The surface this nanobody covers lies on a cysteine-rich secretory protein family protein from Chitinophagaceae. It combines a strand with neighbouring helices and loops, offering exposed backbone alongside aromatic, sulfur-containing and charged side chains. All structures and binding effects described here are inferred by computation, and none has been measured.

Target sequence: MKVAFPVTFFLLFCMSSEAAFSMDHSNPGPGPTIGLNKTVIIVNDVRKKGCKCGDTYYYAAPPLIWNEQLEKAAFEHSNDMYRRNYFSHVSPEGFKAGDRIEKAGYHWMMYGENIGMGYKNEKEMVEGWLKSPGHCKNIMNKGYKEMAVAKVGSYWTQTFGAR

Starting nanobody: QVQLVESGGGLVQAGGSLRLSCAASGSTSGIDIMGWYRQAPGKQRELVAAIKNSGITEYGDFVKGRFTISRGNAKNTVYLQMNSLSVEDTAVYYCAAKFQLSDDTGRIYWGQGTQVTVSS

In silico complex, binder last:
């Protein structure tokens, strides 16, 4: 999305000057992650039914619960990939998903991460990940208790955890 | 497989000190963080102290400066020095090793635990 108006719309940010930069440069590009928590319903429908990941069938798994700390980690990663134009689980500095999740305050005993690019919506994203055996295995892992998803620009990040 | 073996637990009077030790053996090259958790009966397991390979440490809020985690000269050994112990510190203490198994997954491994009992 070419939001060429950001400078003019940035004056909109300044109209609420009492707020400490809640809408500033740290905000994602067009299409922030707001409202993506419904994705947990789509994922839980898959987990309830079981799913074949590649050549391996995964039986039903317990439902996941949305978690805001996992969401923060997912958002920070999608935003970083967008801002610095890279696509990897590992940041240019060498930080992995576990580091981001810990930094967000989620003291994981297990974690997993899926990333994707260019999906049009949540349903397409989940369907695309299910076609990839590695991503599918993350979605079907019975050890995870919580999840979140975030999108910045074309970059999608899904985080899973257990505490 | 990694194995974590704790030692140094036992009975101590309130106000006393204990030093816990944990040695990791086996496939240890993937360990990023080692630390200590504790669990009292009927309570959830909680972080006591952790130390990264970089040397950065983290402590649970209840520690309040009383405990110190350190790494031994030999790799894959960590210590927990516990001072000014109180009855509320009575718990099973678990050594933990956190692995980032790949670029996108990680998990924690646990020792069998060592009992610390603080008498009044």
């Amino acid at each position: 999305m070419k939001v060429a108006f950001p400078v003019t719309f940035f004056l909109l940010f300044c109209m609420s000057s009492e707020a400490a930069f809640s809408m500033d440069h740290s905000n994602p590009g067009p299409g922030p992650t707001i409202g993506l928590n419904k994705t947990v319903i789509i994922v839980n429908d898959v987990r309830k039914k079981g799913c074949k990941c590649g050549d391996t069938y995964y039986y039903a798994a317990p439902p996941l619960i949305w978690n805001e700390q996992l969401e923060k980690a997912a958002f920070e990663h999608s935003n970083d990939m967008y801002r610095r134009n890279y696509f990897s689980h590992v940041s240019p500095e060498g930080f992995k998903a576990g580091d981001r999740i810990e930094k967000a305050g989620y003291h994981w005993m297990m974690y997993g991460e899926n990333i994707g690019m260019g999906y049009k919506n949540e349903k397409e994203m989940v369907e695309g990940w299910l076609k990839s055996p590695g991503h599918c295995k993350n979605i079907m892992n019975k050890g995870y208790k919580e999840m979140a998803v975030a999108k910045v620009g074309s970059y999608w990040t899904q985080t899973f955890g257990a505490r | 497989q990694v194995q974590l073996v704790e030692s140094g637990g036992g009975l101590v009077q309130a106000g006393g000190s204990l030093r816990l030790s944990c040695a990791a053996s086996g496939s240890t090259s993937g360990i990023d963080i080692m630390g200590w958790y504790r669990q009292a009966p009927g309570k959830q397991r909680e972080l006591v102290a952790a130390i990264k390979n970089s040397g950065i440490t983290e402590y649970g809020d209840f520690v309040k400066g009383r405990f110190t985690i350190s790494r031994g000269n030999a790799k894959n050994t960590v210590y927990l020095q516990m001072n000014s112990l109180s009855v509320e510190d009575t718990a099973v203490y678990y050594c933990a090793a956190k692995f980032q198994l790949s670029d996108d997954t990680g998990r924690i491994y646990w020792g069998q635990g060592t009992q610390v009992t603080v008498s009044s």

Residues are numbered sequentially along each chain, without an antibody numbering scheme. In the starting model, the binder's CDR3 loop runs along the target strand from Met109 to Glu113, pairing backbone with backbone. Each mutant is made from the incumbent, the best design so far, and compared with it.

What happens on changing the binder's glutamine 100 to phenylalanine, in CDR3? The change is predicted to be deleterious and is dropped. Gln100 rests against target Lys96, Trp108 and Tyr111, and hydrogen bonds to Asp99, Tyr111 and the Gly98 backbone. A phenyl ring cannot supply those bonds, which may matter in this setting, but the mutant cannot be placed reliably on the target.

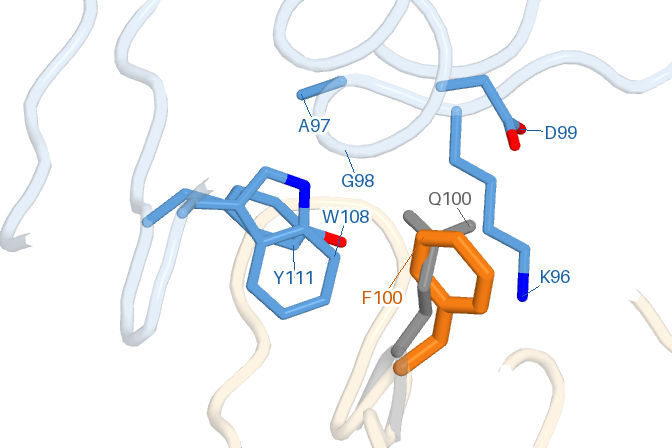
Glutamine 100 to phenylalanine, with the old side chain gray, the new one orange, and target residues including Lys96, Asp99, Trp108 and Tyr111 blue. In every panel, a dashed line is a polar contact in that particular model; the text follows the consensus of the predictions, so the two can differ.

How does aspartate 103 to tyrosine fare, further along the loop? It is expected to hurt, so the starting design stays. Asp103 lies against Val90 in a target loop. Tyrosine removes a charge and adds bulk, and without a dependable model of the complex either could be responsible.

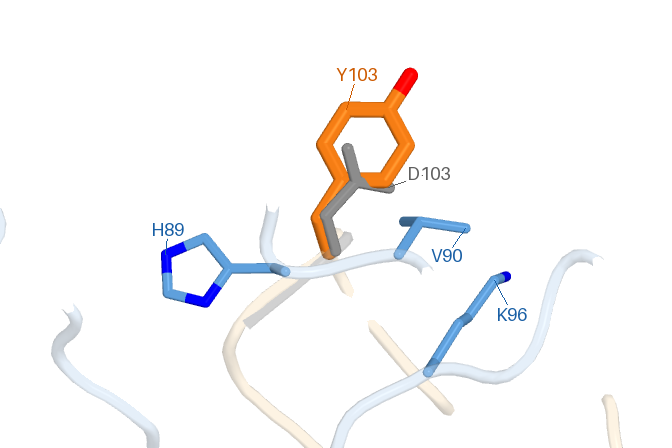
Aspartate 103 to tyrosine, with target His89, Val90 and Lys96.

What about threonine 105 to arginine together with isoleucine 108 to valine? This CDR3 mutant is a poorer predicted binder and is set aside. In the incumbent, Thr105 makes a backbone hydrogen bond to target Tyr111, while Ile108 packs against target Met109 and pairs with its backbone. The new contacts are uncertain, and neither change can be blamed alone.

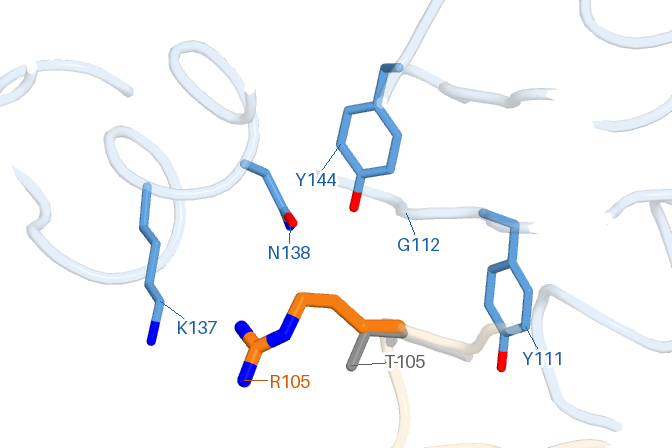
Threonine 105 to arginine, near target Tyr111, Gly112, Asn138 and Tyr144.

Suppose we change lysine 52 to arginine, in CDR2, and isoleucine 108 to alanine? The result is a far better predicted binder and becomes the incumbent. Lys52 has no lasting target contact, whereas Arg52 forms a salt bridge with Asp99 on a target helix. Ala108 keeps the backbone bond to target Met109 and nestles against both that residue and target Trp108.

Elsewhere, framework Tyr37 now hydrogen bonds to target Glu102 and packs against it and His107. The binder's Asp32 and Glu58 no longer sit near the like charges of target Asp99 and Glu102, although its Lys98 loses a bond to the target Trp108 backbone. Perhaps a smaller side chain and a new charge pair let the nanobody settle differently, but their shares cannot be separated.

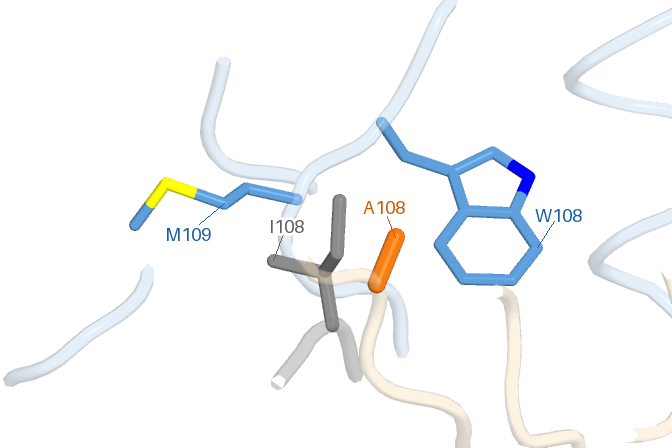
Isoleucine 108 to alanine, beside target Trp108 and Met109.

What follows from threonine 105 to serine plus alanine 108 to threonine? The pair is predicted to be strongly deleterious and is not kept. Serine removes a methyl group near target Tyr111, and threonine puts a branched side chain where Ala108 meets target Trp108 and Met109. Crowding is plausible, though no trustworthy bound arrangement emerges to show it.

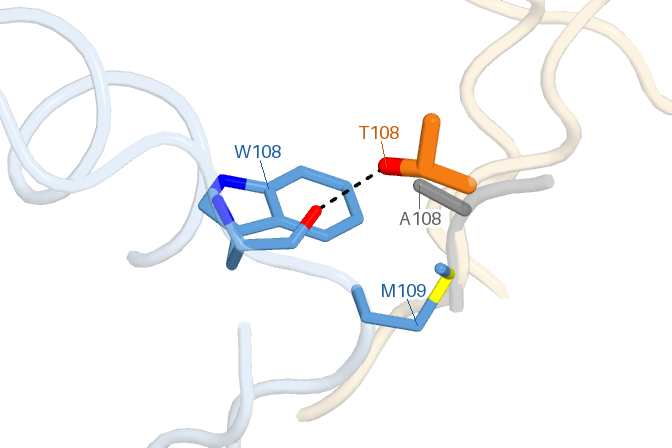
Alanine 108 to threonine, beside target Trp108 and Met109.

How does the design respond to aspartate 103 to glutamine? The change is predicted to be neutral, and aspartate stays. In this incumbent, Asp103 touches target Val90 and forms a salt bridge with target Lys96. Glutamine keeps the Val90 contact without the bridge, suggesting that this charge pair contributes little overall, as is common where water competes for the charges.

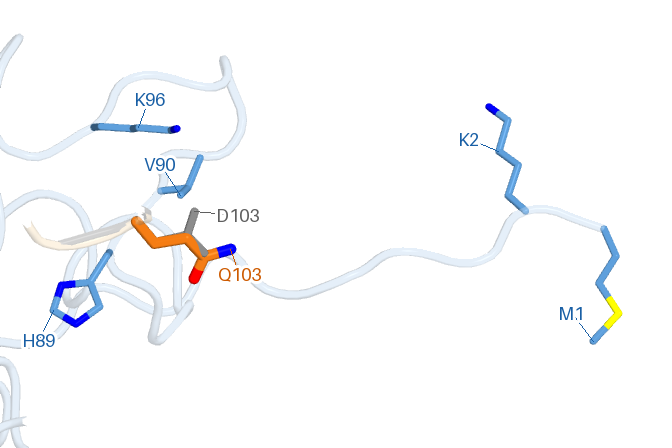
Aspartate 103 to glutamine, with target residues including His89, Val90 and Lys96.

And if we change aspartate 104 to serine and alanine 108 to methionine? This is expected to hurt greatly, leaving the incumbent in place. Ser104 retains the contact with target His89 and the backbone bond to Glu113, but loses aspartate's hydrogen bond to Asn138. Met108 still engages target Met109 but no longer Trp108, and the binder's Tyr37 loses its contacts with target Glu102 and His107. The missing bond, the added bulk or both could be responsible.

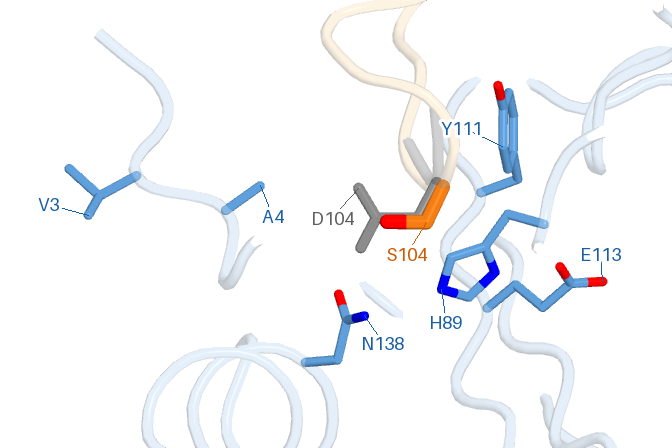
Aspartate 104 to serine, near target His89, Tyr111, Glu113 and Asn138.

What do threonine 105 to valine and arginine 107 to leucine do together? They are predicted to be beneficial, and both are carried forward. Thr105's backbone bond to target Tyr111 and Arg107's packing against target Met110 give way to faint contacts: Val105 brushes target Tyr111, Gly112, Asn138 and Tyr144, and Leu107 grazes target Trp108, Met109 and Met110. Nonpolar side chains may suit this partly hydrophobic stretch, but the contacts do not explain the gain.

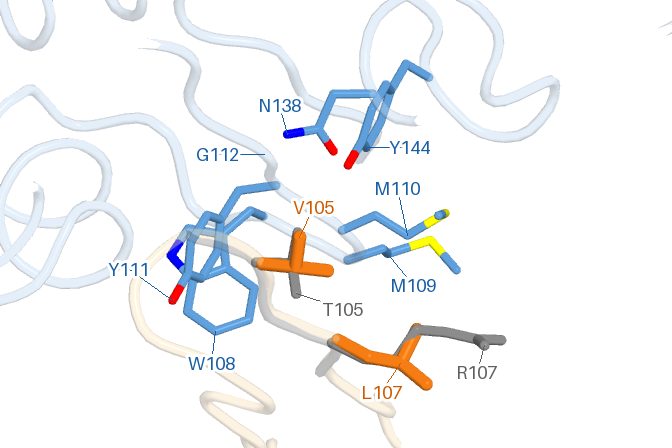
Threonine 105 to valine and arginine 107 to leucine, with target Trp108 through Gly112, Asn138 and Tyr144.

Where does alanine 108 to glycine lead? It gives a poorer predicted binder, so alanine remains. Glycine preserves the backbone bond to target Met109 but gives up the packing against Trp108 and Met109, while the binder's Lys98 regains its bond to the target Trp108 backbone. Since this change comes alone, it suggests that alanine's methyl group is useful, whether by filling space or by restraining the loop.

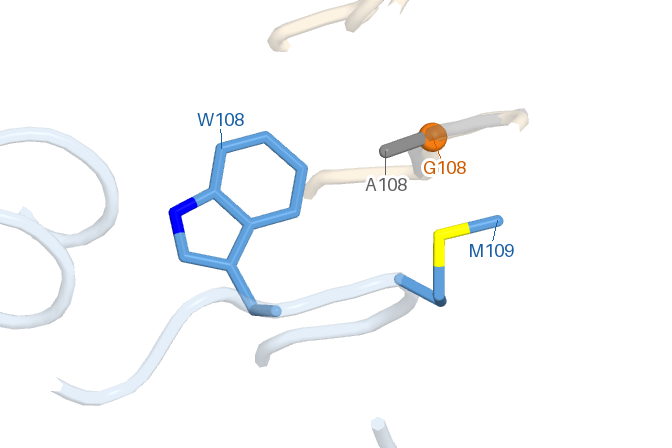
Alanine 108 to glycine, beside target Trp108 and Met109.

How about lysine 98 to tyrosine with alanine 108 to isoleucine? The mutant is a far poorer predicted binder and is discarded. Lys98, early in CDR3, forms a salt bridge with target Glu102 and leans on target Trp108. Tyrosine cannot provide that positive charge, and isoleucine restores bulk beside target Met109. Either may be costly, but the mutant's position on the target is unresolved.

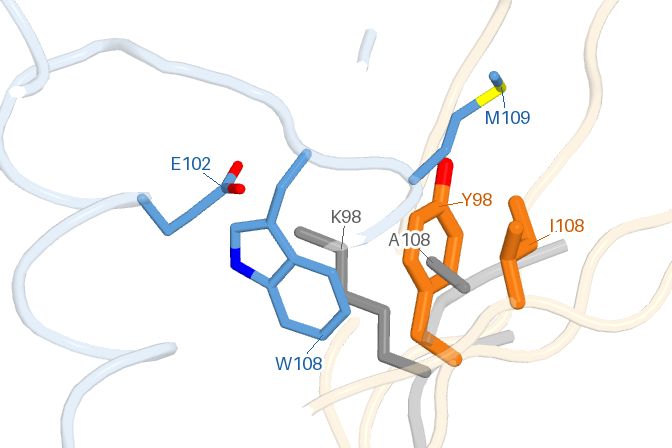
Lysine 98 to tyrosine and alanine 108 to isoleucine, with target Glu102, Trp108 and Met109.

What is the effect of serine 102 to tyrosine alongside alanine 108 to valine? It is predicted to be severely deleterious, and the incumbent stands. The binder's Ser102 only skims target Lys96 and Tyr111, while Ala108 fits against target Trp108 and Met109. Both replacements need more room, and the modelled complex is too uncertain to show whether either finds it.

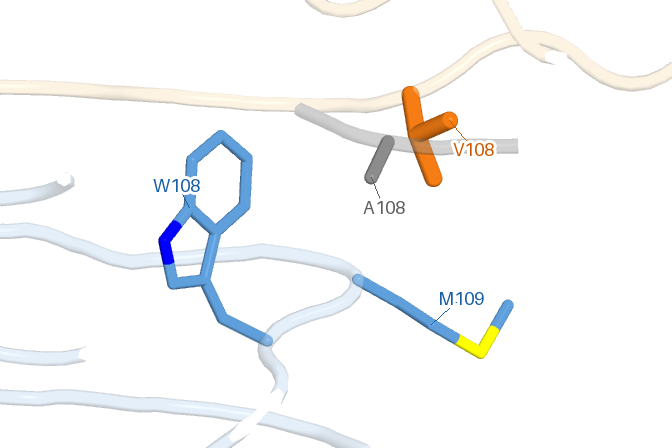
Alanine 108 to valine, beside target Trp108 and Met109.

What if the changes are valine 105 to methionine and glycine 106 to valine? They are expected to hurt badly, and neither is retained. Val105 makes only light contact, but Gly106 pairs its backbone with that of target Tyr111. A branched side chain could disturb such a close approach, although there is no reliable structure to check and methionine may contribute too.

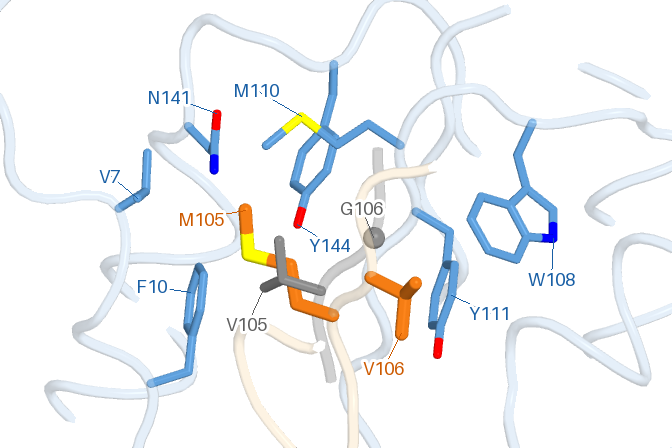
Valine 105 to methionine and glycine 106 to valine, near target Trp108, Met110, Tyr111 and Tyr144.

How do aspartate 103 to leucine and aspartate 104 to leucine play out? They make a much poorer predicted binder, so both aspartates stay. Leu103 trades target Val90 and the Lys96 salt bridge for contact with His89. Leu104 touches target His89 and Gly134 and keeps the Glu113 backbone bond, but loses the hydrogen bond to Asn138. Because uncharged glutamine is tolerated at binder position 103, suspicion leans toward position 104, without proof.

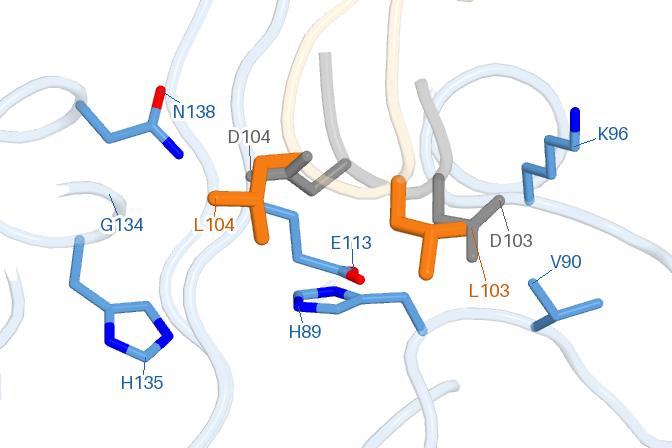
Aspartate 103 to leucine and aspartate 104 to leucine, near target His89, Val90, Lys96, Glu113 and Asn138.

What comes of lysine 98 to arginine combined with glycine 106 to serine? The combination is predicted to be highly deleterious and is left behind. Arginine keeps the charge that Lys98 presents to target Glu102 but alters its shape, and serine adds a side chain at the backbone pairing with target Tyr111. With no credible placement for the mutant, the cause stays open.

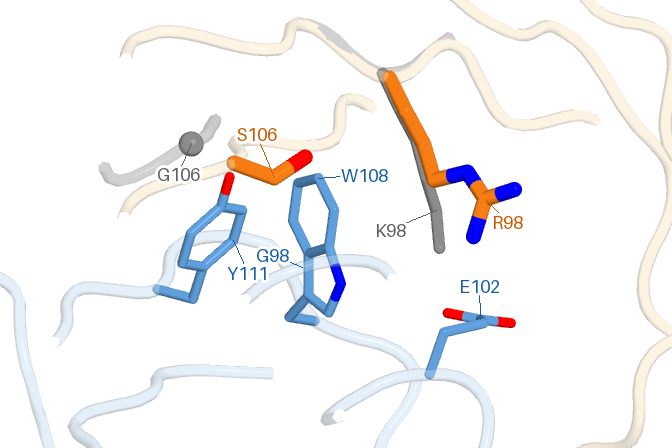
Lysine 98 to arginine and glycine 106 to serine, overlaid on the incumbent's pose, with target Gly98, Glu102, Trp108 and Tyr111.

What does glutamine 100 to phenylalanine do in the present incumbent? Here it is expected to help, and it is carried forward. By now Gln100 only packs against target Lys96 and hydrogen bonds to Tyr111. Phe100 lies against target Lys96, Gly98, Trp108 and Tyr111, a setting suited to an aromatic ring. The same change is predicted to be deleterious in the starting design, where glutamine also bonds to target Gly98 and Asp99. A likely reading is that the intervening changes leave less polar bonding to sacrifice.

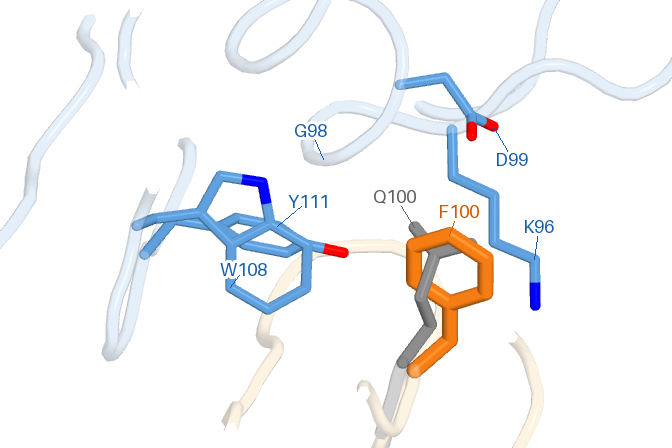
Glutamine 100 to phenylalanine, with target Lys96, Gly98, Asp99, Trp108 and Tyr111.

What about arginine 52 to lysine paired with phenylalanine 99 to arginine? This mutant is a far poorer predicted binder and is not adopted. Lys52 keeps the salt bridge to target Asp99, and binder residue 99, in CDR3, scarcely reaches target Trp108 in either form. Framework Trp110 does lose a hydrogen bond to the target Trp108 backbone, but the contacts at the changed positions do not account for so large a drop.

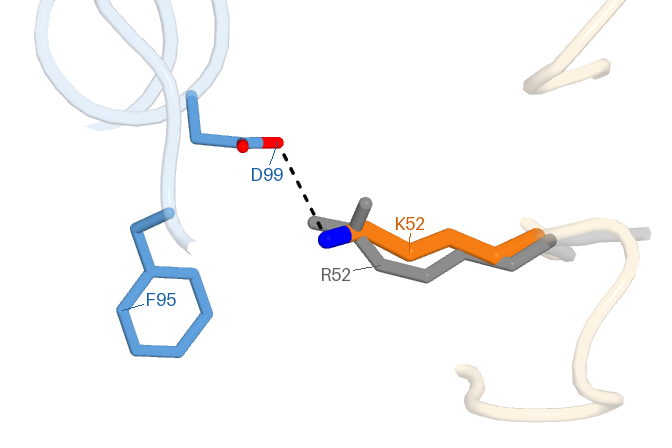
Arginine 52 to lysine, with target Phe95 and Asp99.

How does glycine 106 to leucine fare by itself? It is expected to hurt severely, and glycine stays. Gly106 pairs with the target Tyr111 backbone, whereas the leucine mutant has no dependable bound structure. Taken with the valine and serine mutants, this isolated change suggests that the position needs glycine's small size or its backbone freedom.

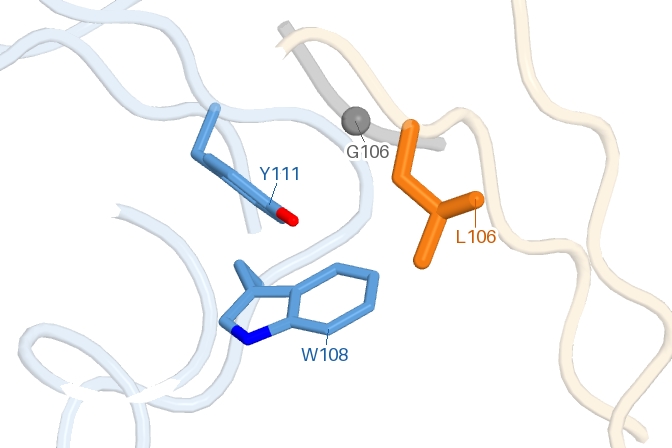
Glycine 106 to leucine, beside target Trp108 and Tyr111.

The best design overall carries lysine 52 to arginine, glutamine 100 to phenylalanine, threonine 105 to valine, arginine 107 to leucine and isoleucine 108 to alanine. It is a far better predicted binder than the start, and its interface is modelled with confidence.

Final nanobody: QVQLVESGGGLVQAGGSLRLSCAASGSTSGIDIMGWYRQAPGKQRELVAAIRNSGITEYGDFVKGRFTISRGNAKNTVYLQMNSLSVEDTAVYYCAAKFFLSDDVGLAYWGQGTQVTVSS

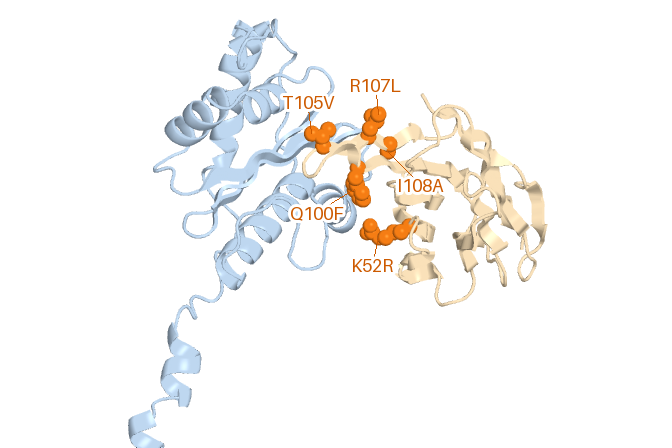
The whole final complex, with the target pale blue, the binder pale orange, and side chains that differ from the start as orange spheres.

The predictions favor a CDR3 that lies close along the target strand, with binder positions 104, 106 and 108 bonding to the backbones of target Glu113, Tyr111 and Met109. They prefer glycine at 106, alanine at 108, and aspartate at 104, where it also reaches target Asn138. With the other retained changes present, phenylalanine at 100 suits the patch around target Trp108 and Tyr111. Valine at 105 and leucine at 107 are favored as a pair, while 103 accepts aspartate or glutamine.

Around that core, the favored design sets positive Arg52 and Lys98 against target Asp99 and Glu102, and framework Tyr37, Arg45 and Trp110 gather around target His107. The predictions argue directly against tyrosine at binder position 103, leucine at 106 and glycine at 108. On the weaker evidence of paired changes, they also discourage other side chains at 106, replacing Asp104 or Lys98, and anything larger than alanine at 108.